The target was the transcription elongation factor GreA from a Candidatus Dojkabacteria bacterium.

Target sequence: MARKKAQKDEELIQMTQASYDELVKELEFRKTTERENIAKEISAARELGDLSENHAYTVAMEKKDINENRISDLESLIKNVQIVKTSSSTSLVTIGSKVQITNLKTKKSREVTLTGSEQTEAADPSEGKVSKDSPIGSAILNARKGDIVHVKLPIGTVEYKIDKVA

Starting nanobody, numbered sequentially along the chain: EVQLVESGGGLVQTGGSLRLSCTASGSISSFTAMGWYRQVPGTQYELVAGIRSDGKTLYEDSVKGRFTISRDNAKNTLYLQMNSLKPEDTGMYYCAGTRGWFGPDSWGQGTQVTVSS

The predicted pose of the binder on its target:
């Protein structure tokens, strides 16, 4: 008996037109210009000879892996998008805002409070507070409900959707 | 709670090298990724380099080819080898570790790197 994968989790990802346009622009850049640049770097590295000890080749191959993974992630994000208009009421993230964010890859959500000063313990995301200078805090400051923000983390670039602002 | 302590910062001339170390009070193998951030006071933190538990690395564009991140799980230590340093690399360098996808769970106190022209 063949079982089709259920589409019960196929819910459209709601985002602003601006966020959608940014994702599409990045995807096109990575599929065209960045692929060509990386291919040129790989080709140039191969002209140096022995590939087993070639740092330039290793770096170029890492770039390729990162770019292709990002393309896959972007294609997945874009596939099921519903464009929504931002509310005209204040949904802007400011210092003191209580913000619910959802990781678009893991689908897990958490609530953070944006603070104005960096304190290592107070800026620990596990405690629910992030400073405006922290990776998450700087990305969400001045964003709006429905926006997709990008955060550079040691594990890679992560997309969060801003679901609520209070 | 794993505490992180950075060392190896200092004053160096343009073109010089430094090696930063980040020693953990406990096992670093539980982090899904670790990395180095830098900050000039009054600015946001910039990710410099990251290393995942599977060994994959990433680098900020401005440091690619000059900096190398590595880690030694047996010594519970993260390293950043910084070569061909530029004045623009000046800043406080922080070691960070994460177990989740919502950002670093542990931060060090930082070590100052100053590159003179």
């Amino acid at each position: 008996m063949a079982r089709k994968k259920a589409q019960k989790d196929e819910e459209l990802i709601q985002m602003t037109q601006a966020s959608y346009d940014e994702l599409v622009k990045e995807l096109e850049f990575r599929k065209t210009t960045e692929r060509e640049n990386i291919a040129k770097e790989i080709s140039a590295a191969r002209e140096l000879g022995d590939l087993s000890e070639n740092h330039a080749y290793t770096v170029a191959m890492e770039k390729k892996d990162i770019n292709e993974n990002r393309i896959s992630d972007l294609e997945s994000l874009i596939k099921n998008v519903q464009i929504v208009k931002t509310s005209s009421s204040t949904s802007l993230v400011t210092i003191g805002s209580k913000v619910q964010i959802t990781n678009l890859k893991t689908k897990k959500s958490r609530e953070v409070t944006l603070t104005g000063s960096e304190q290592t313990e107070a800026a620990d995301p596990s405690e629910g507070k992030v400073s405006k200078d922290s990776p998450i805090g700087s990305a969400i400051l001045n964003a709006r409900k429905g926006d997709i923000v990008h955060v550079k983390l040691p594990i890679g670039t992560v997309e969060y959707k801003i679901d609520k602002v209070a | 709670e794993v505490q992180l302590v950075e060392s190896g910062g200092g004053l160096v001339q343009t073109g010089g090298s430094l090696r930063l170390s980040c020693t953990a009070s406990g096992s670093i193998s539980s982090f899904t990724a670790m990395g180095w951030y830098r900050q000039v006071p009054g600015t946001q933190y910039e990710l410099v380099a990251g290393i995942r538990s599977d060994g994959k690395t990433l680098y900020e564009d401005s440091v690619k080819g000059r900096f190398t991140i590595s880690r030694d799980n047996a010594k519970n230590t993260l390293y950043l080898q910084m070569n061909s340093l530029k004045p623009e690399d000046t800043g406080m360098y922080y070691c960070a570790g994460t177990r989740g996808w919502f950002g670093p769970d542990s931060w060090g106190q930082g070590t100052q790197v100053t590159v003179s022209s």

All structures and outcomes here are computational predictions, untested by experiment.

The first design carried R52S/L58F in CDR2. R52 had rested against target I155, while L58 only grazed the target's L153–G156 loop. It was inferior to the starting baseline by the score, and no reliable pose emerged. Serine may have been too short to cover I155, although the two changes could not be separated.

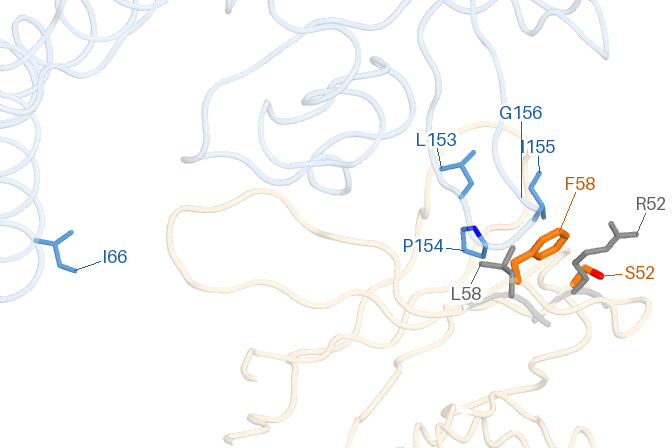
R52S/L58F beside target I66 and L153–G156, with old side chains gray, new ones orange and target residues blue. Here and below, any dashes link polar atoms that lie close in one sampled model; the discussion ignores those that don't recur across predictions.

G35M/R52W enlarged two residues facing the same loop: G35 in CDR1, which brushed target P154, and R52, which lay on I155. Computed binding went down sharply, with no dependable pose. Either bulky replacement could have crowded the loop.

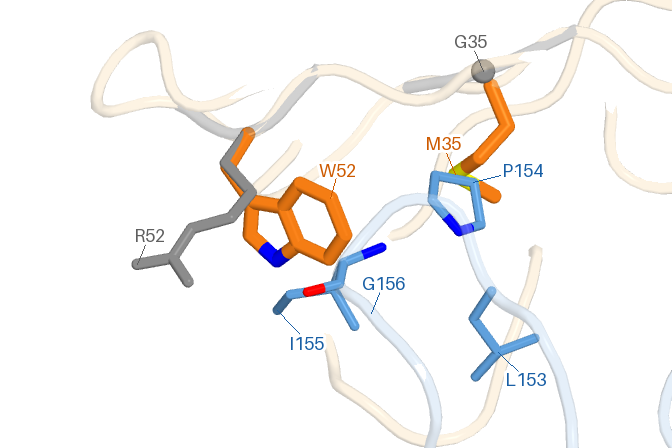
G35M/R52W overlaid on the baseline pose, near target L153–G156.

F102P replaced a CDR3 ring nestled among target I101, N103, K108, S109, R110 and Y160. The change was computed to be strongly unfavorable and left the binding geometry uncertain. Proline probably sacrificed that broad packing while also constraining the backbone.

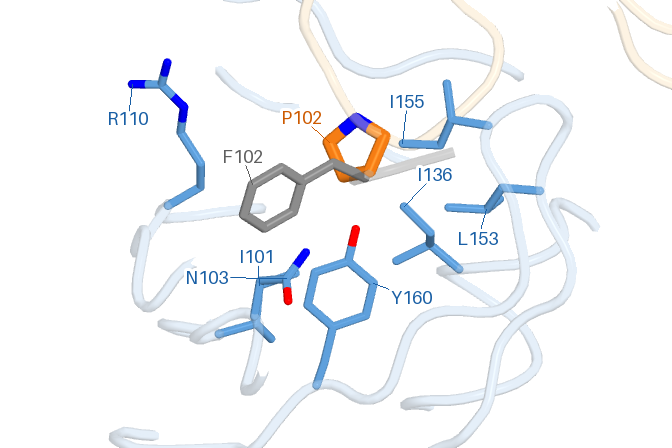
F102P with target I101, N103, R110, I136 and Y160.

T57L/F102L/P104G altered the same ring along with two marginal contacts, T57 near target E62 and P104 near target P125 and L153. The design was far inferior by the score and could not be placed reliably. Leucine may have filled the phenylalanine's site poorly, or glycine may have loosened CDR3.

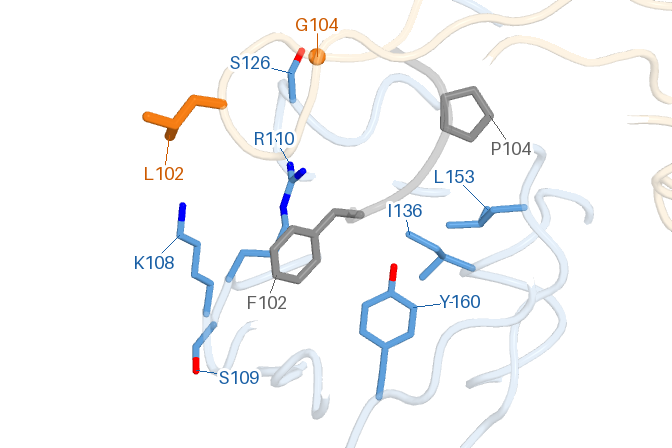
F102L/P104G overlaid on the baseline pose, near target K108, R110, L153 and Y160.

G35S/F102E/G103D put polar groups at G35, beside target P154, at the well-packed F102, and at G103, which skimmed target I136, L153 and Y160. Computed binding fell steeply, and no convincing complex formed. Burying acids among largely nonpolar residues was a plausible cost.

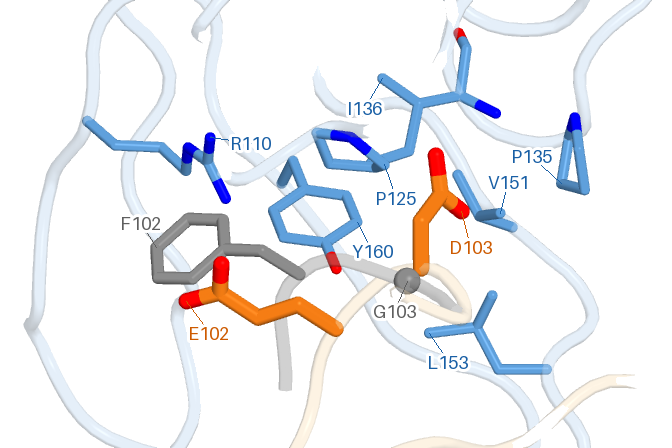
F102E/G103D overlaid on the baseline pose, near target R110, I136, L153 and Y160.

A33S added a hydroxyl to a CDR1 alanine that sat against target P154 and I155. This was computed to be highly unfavorable, and the pose became unreliable. The hydroxyl may have lacked either room or a hydrogen-bond partner.

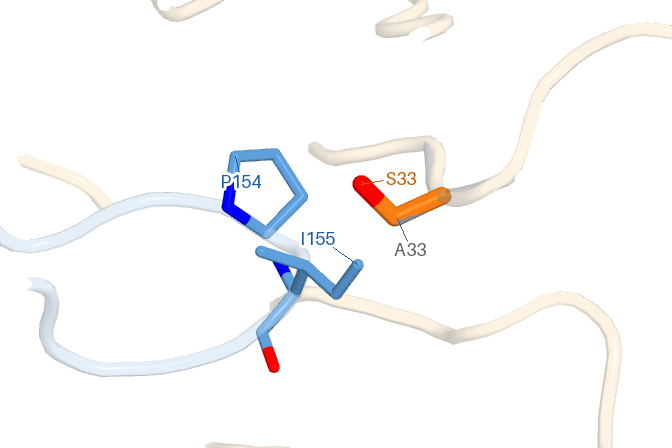
A33S overlaid on the baseline pose, beside target P154 and I155.

A33V offered the same target pair, P154 and I155, a larger nonpolar group. The design was far inferior by the score, again without a trustworthy pose. Since serine and valine both fared badly, limited space seemed a better explanation than polarity.

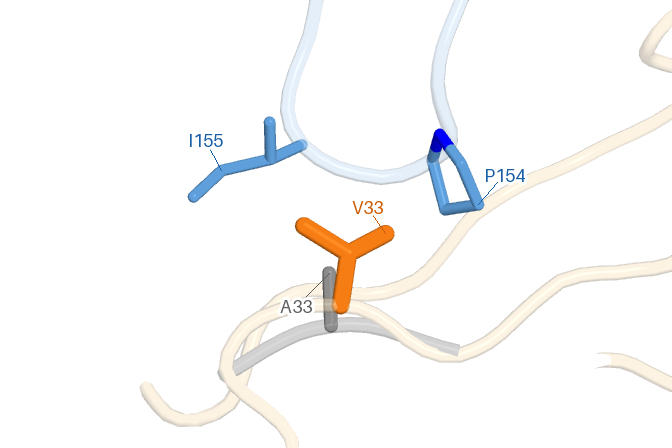
A33V overlaid on the baseline pose, beside target P154 and I155.

Next came L58F/R99K/W101E. L58 lay at the fringe of the target's L153–G156 loop, and R99 had no consistent contact. W101 leaned on target K105, T106, I155 and V158, with backbone hydrogen bonds to target N103 and Y160. Computed binding went up, and this became the baseline. E101 formed a salt bridge with target K108, hydrogen-bonded to target N103 and T106, and kept the backbone bond to Y160. Neither F58 nor K99 engaged the target steadily, so an acid suited to this polar, lysine-bearing patch was the likeliest explanation, though it was not tested alone.

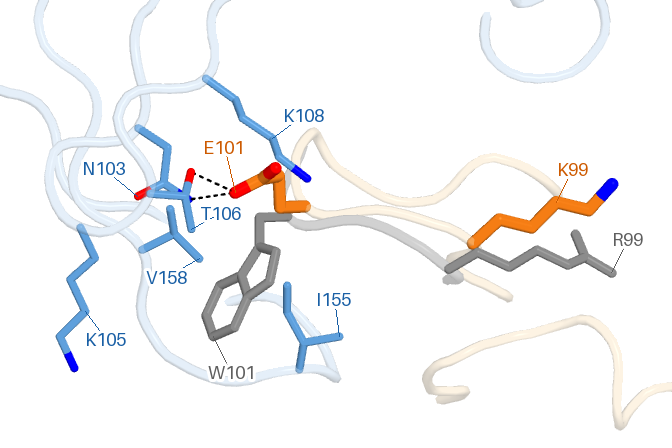
W101E/R99K with target N103, K105, T106, K108, I155 and V158.

G35L/P104E/D105G changed G35, close to target P154, P104, lightly touching target P135 and L153, and D105, which had no lasting partner. Computed binding dropped heavily, with no credible pose. Crowding by leucine or a more flexible CDR3 could have been responsible.

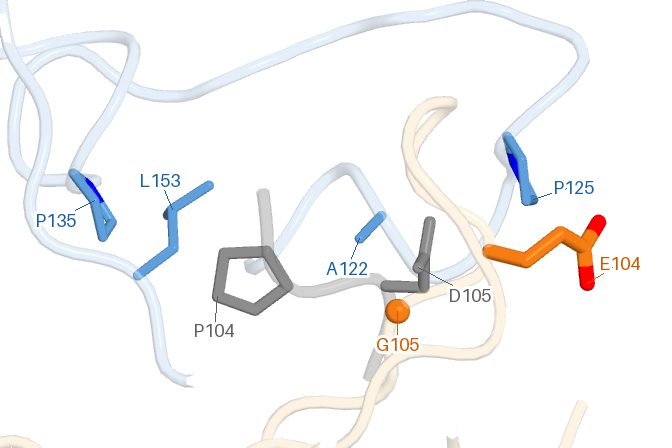
P104E/D105G overlaid on the baseline pose, near target A122, P125, P135 and L153.

A33G/G35R removed the methyl group resting on target P154 and I155 and installed a long, charged side chain where G35 approached P154. The pair was computed to be very unfavorable, and the nanobody found no well-defined position. Arginine may have been hard to accommodate so near the proline.

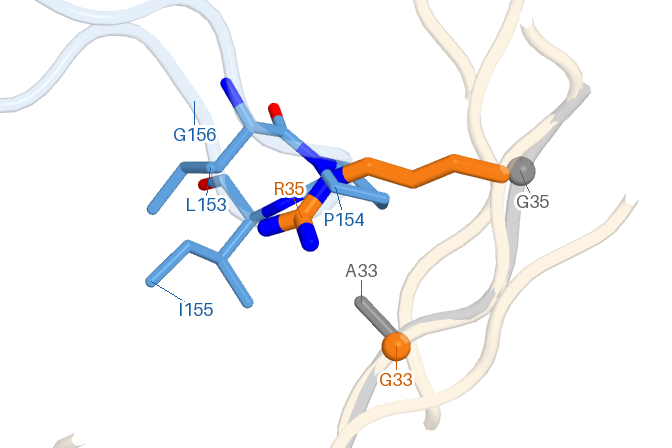
A33G/G35R overlaid on the baseline pose, near target L153–G156.

G35P/S106D combined another change at the glycine beside target P154 with one at a CDR3 serine that made no regular contact. It was far inferior by the score and gave no reliable complex. Proline might have distorted the strand supporting CDR1, though the aspartate could also have contributed.

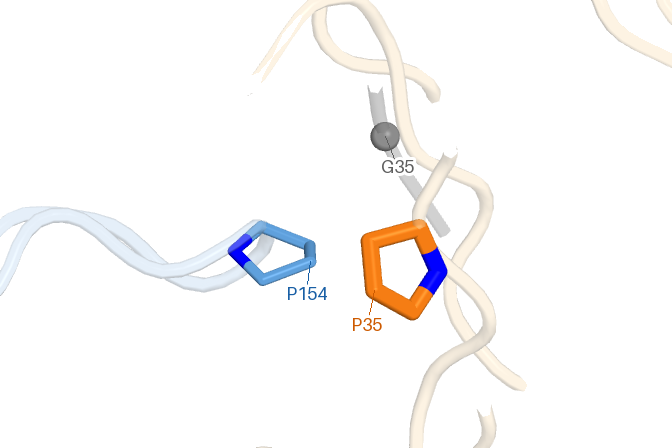
G35P beside target P154.

R52F exchanged the arginine lying on target I155 for an aromatic ring. Computed binding went down markedly, and the pose was uncertain. Hydrophobicity alone evidently did not suffice; arginine's long, flexible chain may have fitted where a rigid ring could not.

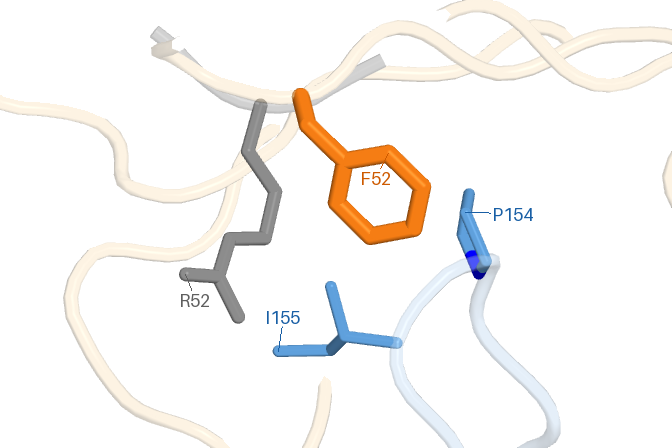
R52F beside target P154 and I155.

A33G by itself deleted the methyl that touched target P154 and I155. The change was computed to be favorable and joined the baseline. G33 only grazed those residues, but binder F58 now packed against I155 and G156, and binder T98 against P154. The extra room probably let the target loop settle closer, consistent with the serine and valine results. This also implicated G35R in the earlier A33G/G35R loss.

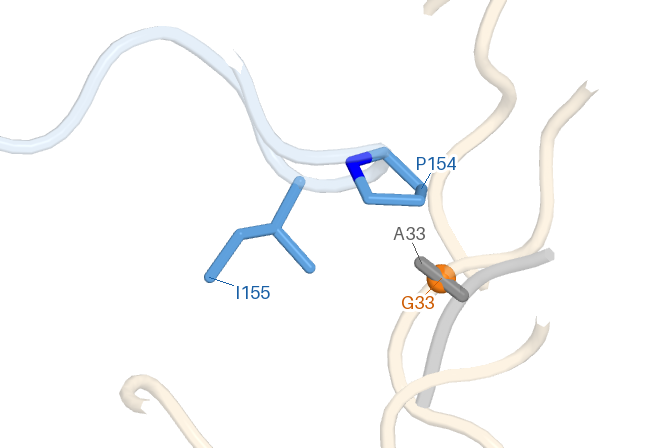
A33G beside target P154 and I155.

R52Y/F102E replaced both the arginine on target I155 and the ring against target I101, K108, S109, R110 and Y160. The design was far inferior by the score, with no dependable pose. Both positions had been sensitive before, and the nearby positive charges apparently did not compensate for the lost packing.

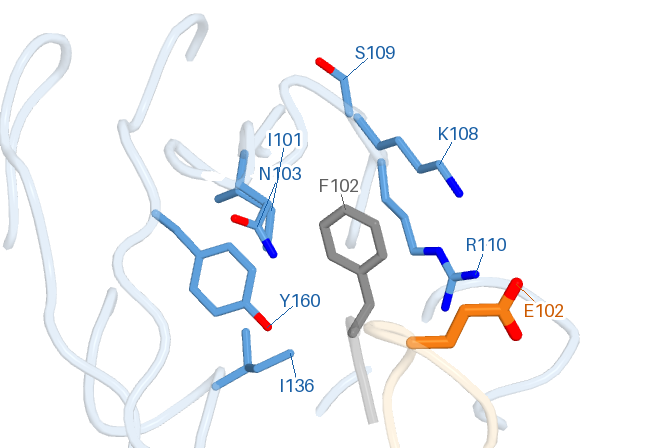
F102E overlaid on the baseline pose, near target I101, K108, R110 and Y160.

E101D shortened the acid that paired with target K108 and hydrogen-bonded to target N103, T106 and Y160. Computed binding was essentially unchanged, so the baseline kept glutamate. Aspartate preserved the salt bridge and the T106 bond, and bonded to target N103 and Y160 through its backbone. Binder F102 gained contact with target N103, while binder T98 lost P154. Either acid seemed able to serve this patch.

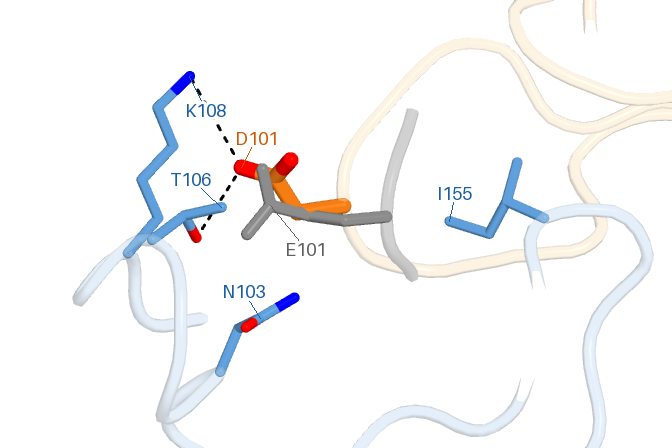
E101D with target N103, T106, K108 and I155.

G33S/G50A/G103D gave side chains to three glycines with only glancing contacts: G33 at target P154 and I155, G50 at P154, and G103 at target I136 and L153. The combination was computed to be strongly unfavorable and yielded no clear pose. Serine at 33 had already been costly alone, so the other changes could not be judged.

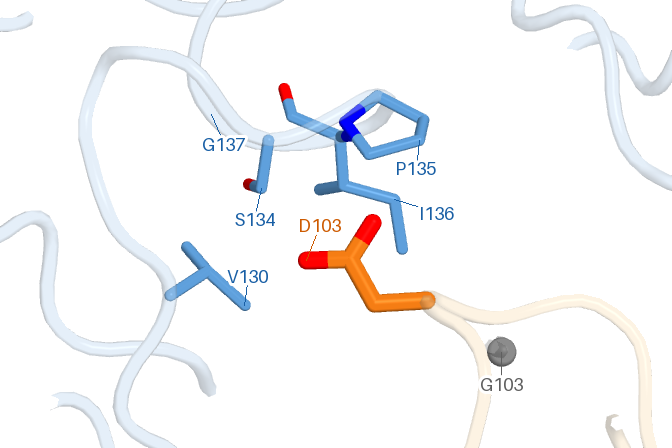
G103D overlaid on the baseline pose, near target V130 and S134–G137.

I51L/G103N changed a CDR2 isoleucine that brushed target P154 and the glycine that skimmed target I136 and L153. It was superior by the score and became the baseline. L51 made a backbone-to-backbone hydrogen bond with P154. Binder N103 hydrogen-bonded to target S134 and the backbone of I136, also packing on I136. Binder L47 gained contact with P154, and binder E101 shifted from target T106 toward I155 and V158. A neutral amide, able both to donate and accept hydrogen bonds, plausibly suited this spot, but either change could have driven the gain.

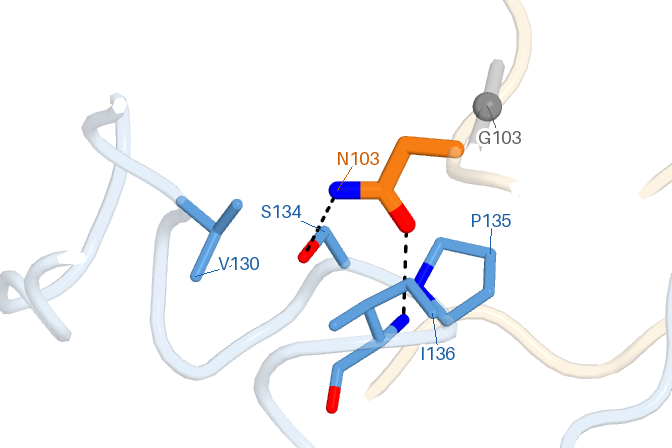
G103N with target V130, S134, P135 and I136.

G35I/G50Y/F102W enlarged two glycines bordering target P154, plus the ring that now lay against target R110, V112, V130 and I136. Computed binding went down sharply, without a reliable pose. The added bulk probably overfilled the interface, though no single change could be blamed.

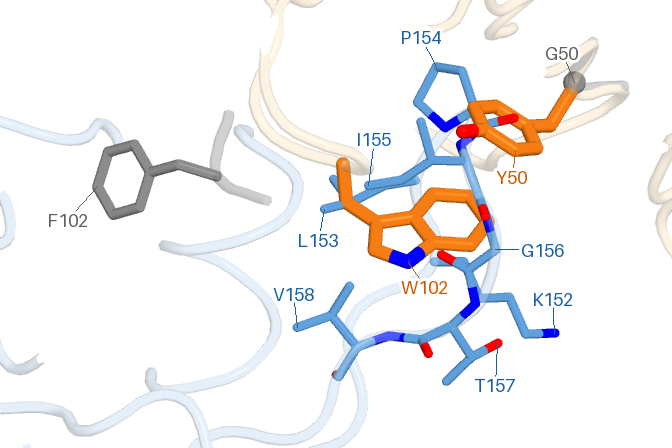
G50Y/F102W overlaid on the baseline pose, near target K152–V158.

The best design therefore carried A33G/I51L/L58F/R99K/W101E/G103N. It was far superior to the start by the score, and its interface was predicted with confidence.

Final sequence: EVQLVESGGGLVQTGGSLRLSCTASGSISSFTGMGWYRQVPGTQYELVAGLRSDGKTFYEDSVKGRFTISRDNAKNTLYLQMNSLKPEDTGMYYCAGTKGEFNPDSWGQGTQVTVSS

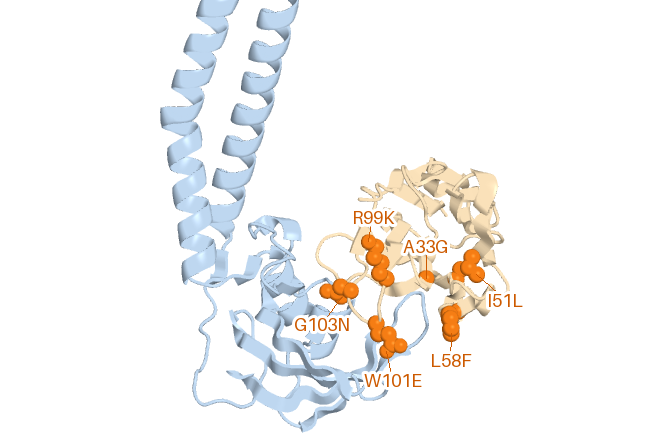
The final complex, with the target pale blue, the binder pale orange and side chains differing from the start as orange spheres.

The predictions favored a binder that made room for the target's K152–G156 loop and surrounded it with binder Y37, L47, R52, F58 and T98, with L51 bonding through its backbone. Glycine was preferred at 33. Every design that replaced G35, G50 or R52 lost ground, although G35 and G50 were never changed alone.

At target D133–S138, the framework supplied packing from Y37, Q44, Y45 and W107, while CDR3 contributed P104 and a hydrogen-bonding asparagine at 103. The predictions also favored phenylalanine at 102, against target R110, V112, V130 and I136, and an acid at 101, near target N103 and Y160. The changes they argued against were added bulk beside target P154, aromatic rings at 52, any tested replacement of F102 and, less certainly, aspartate at 103.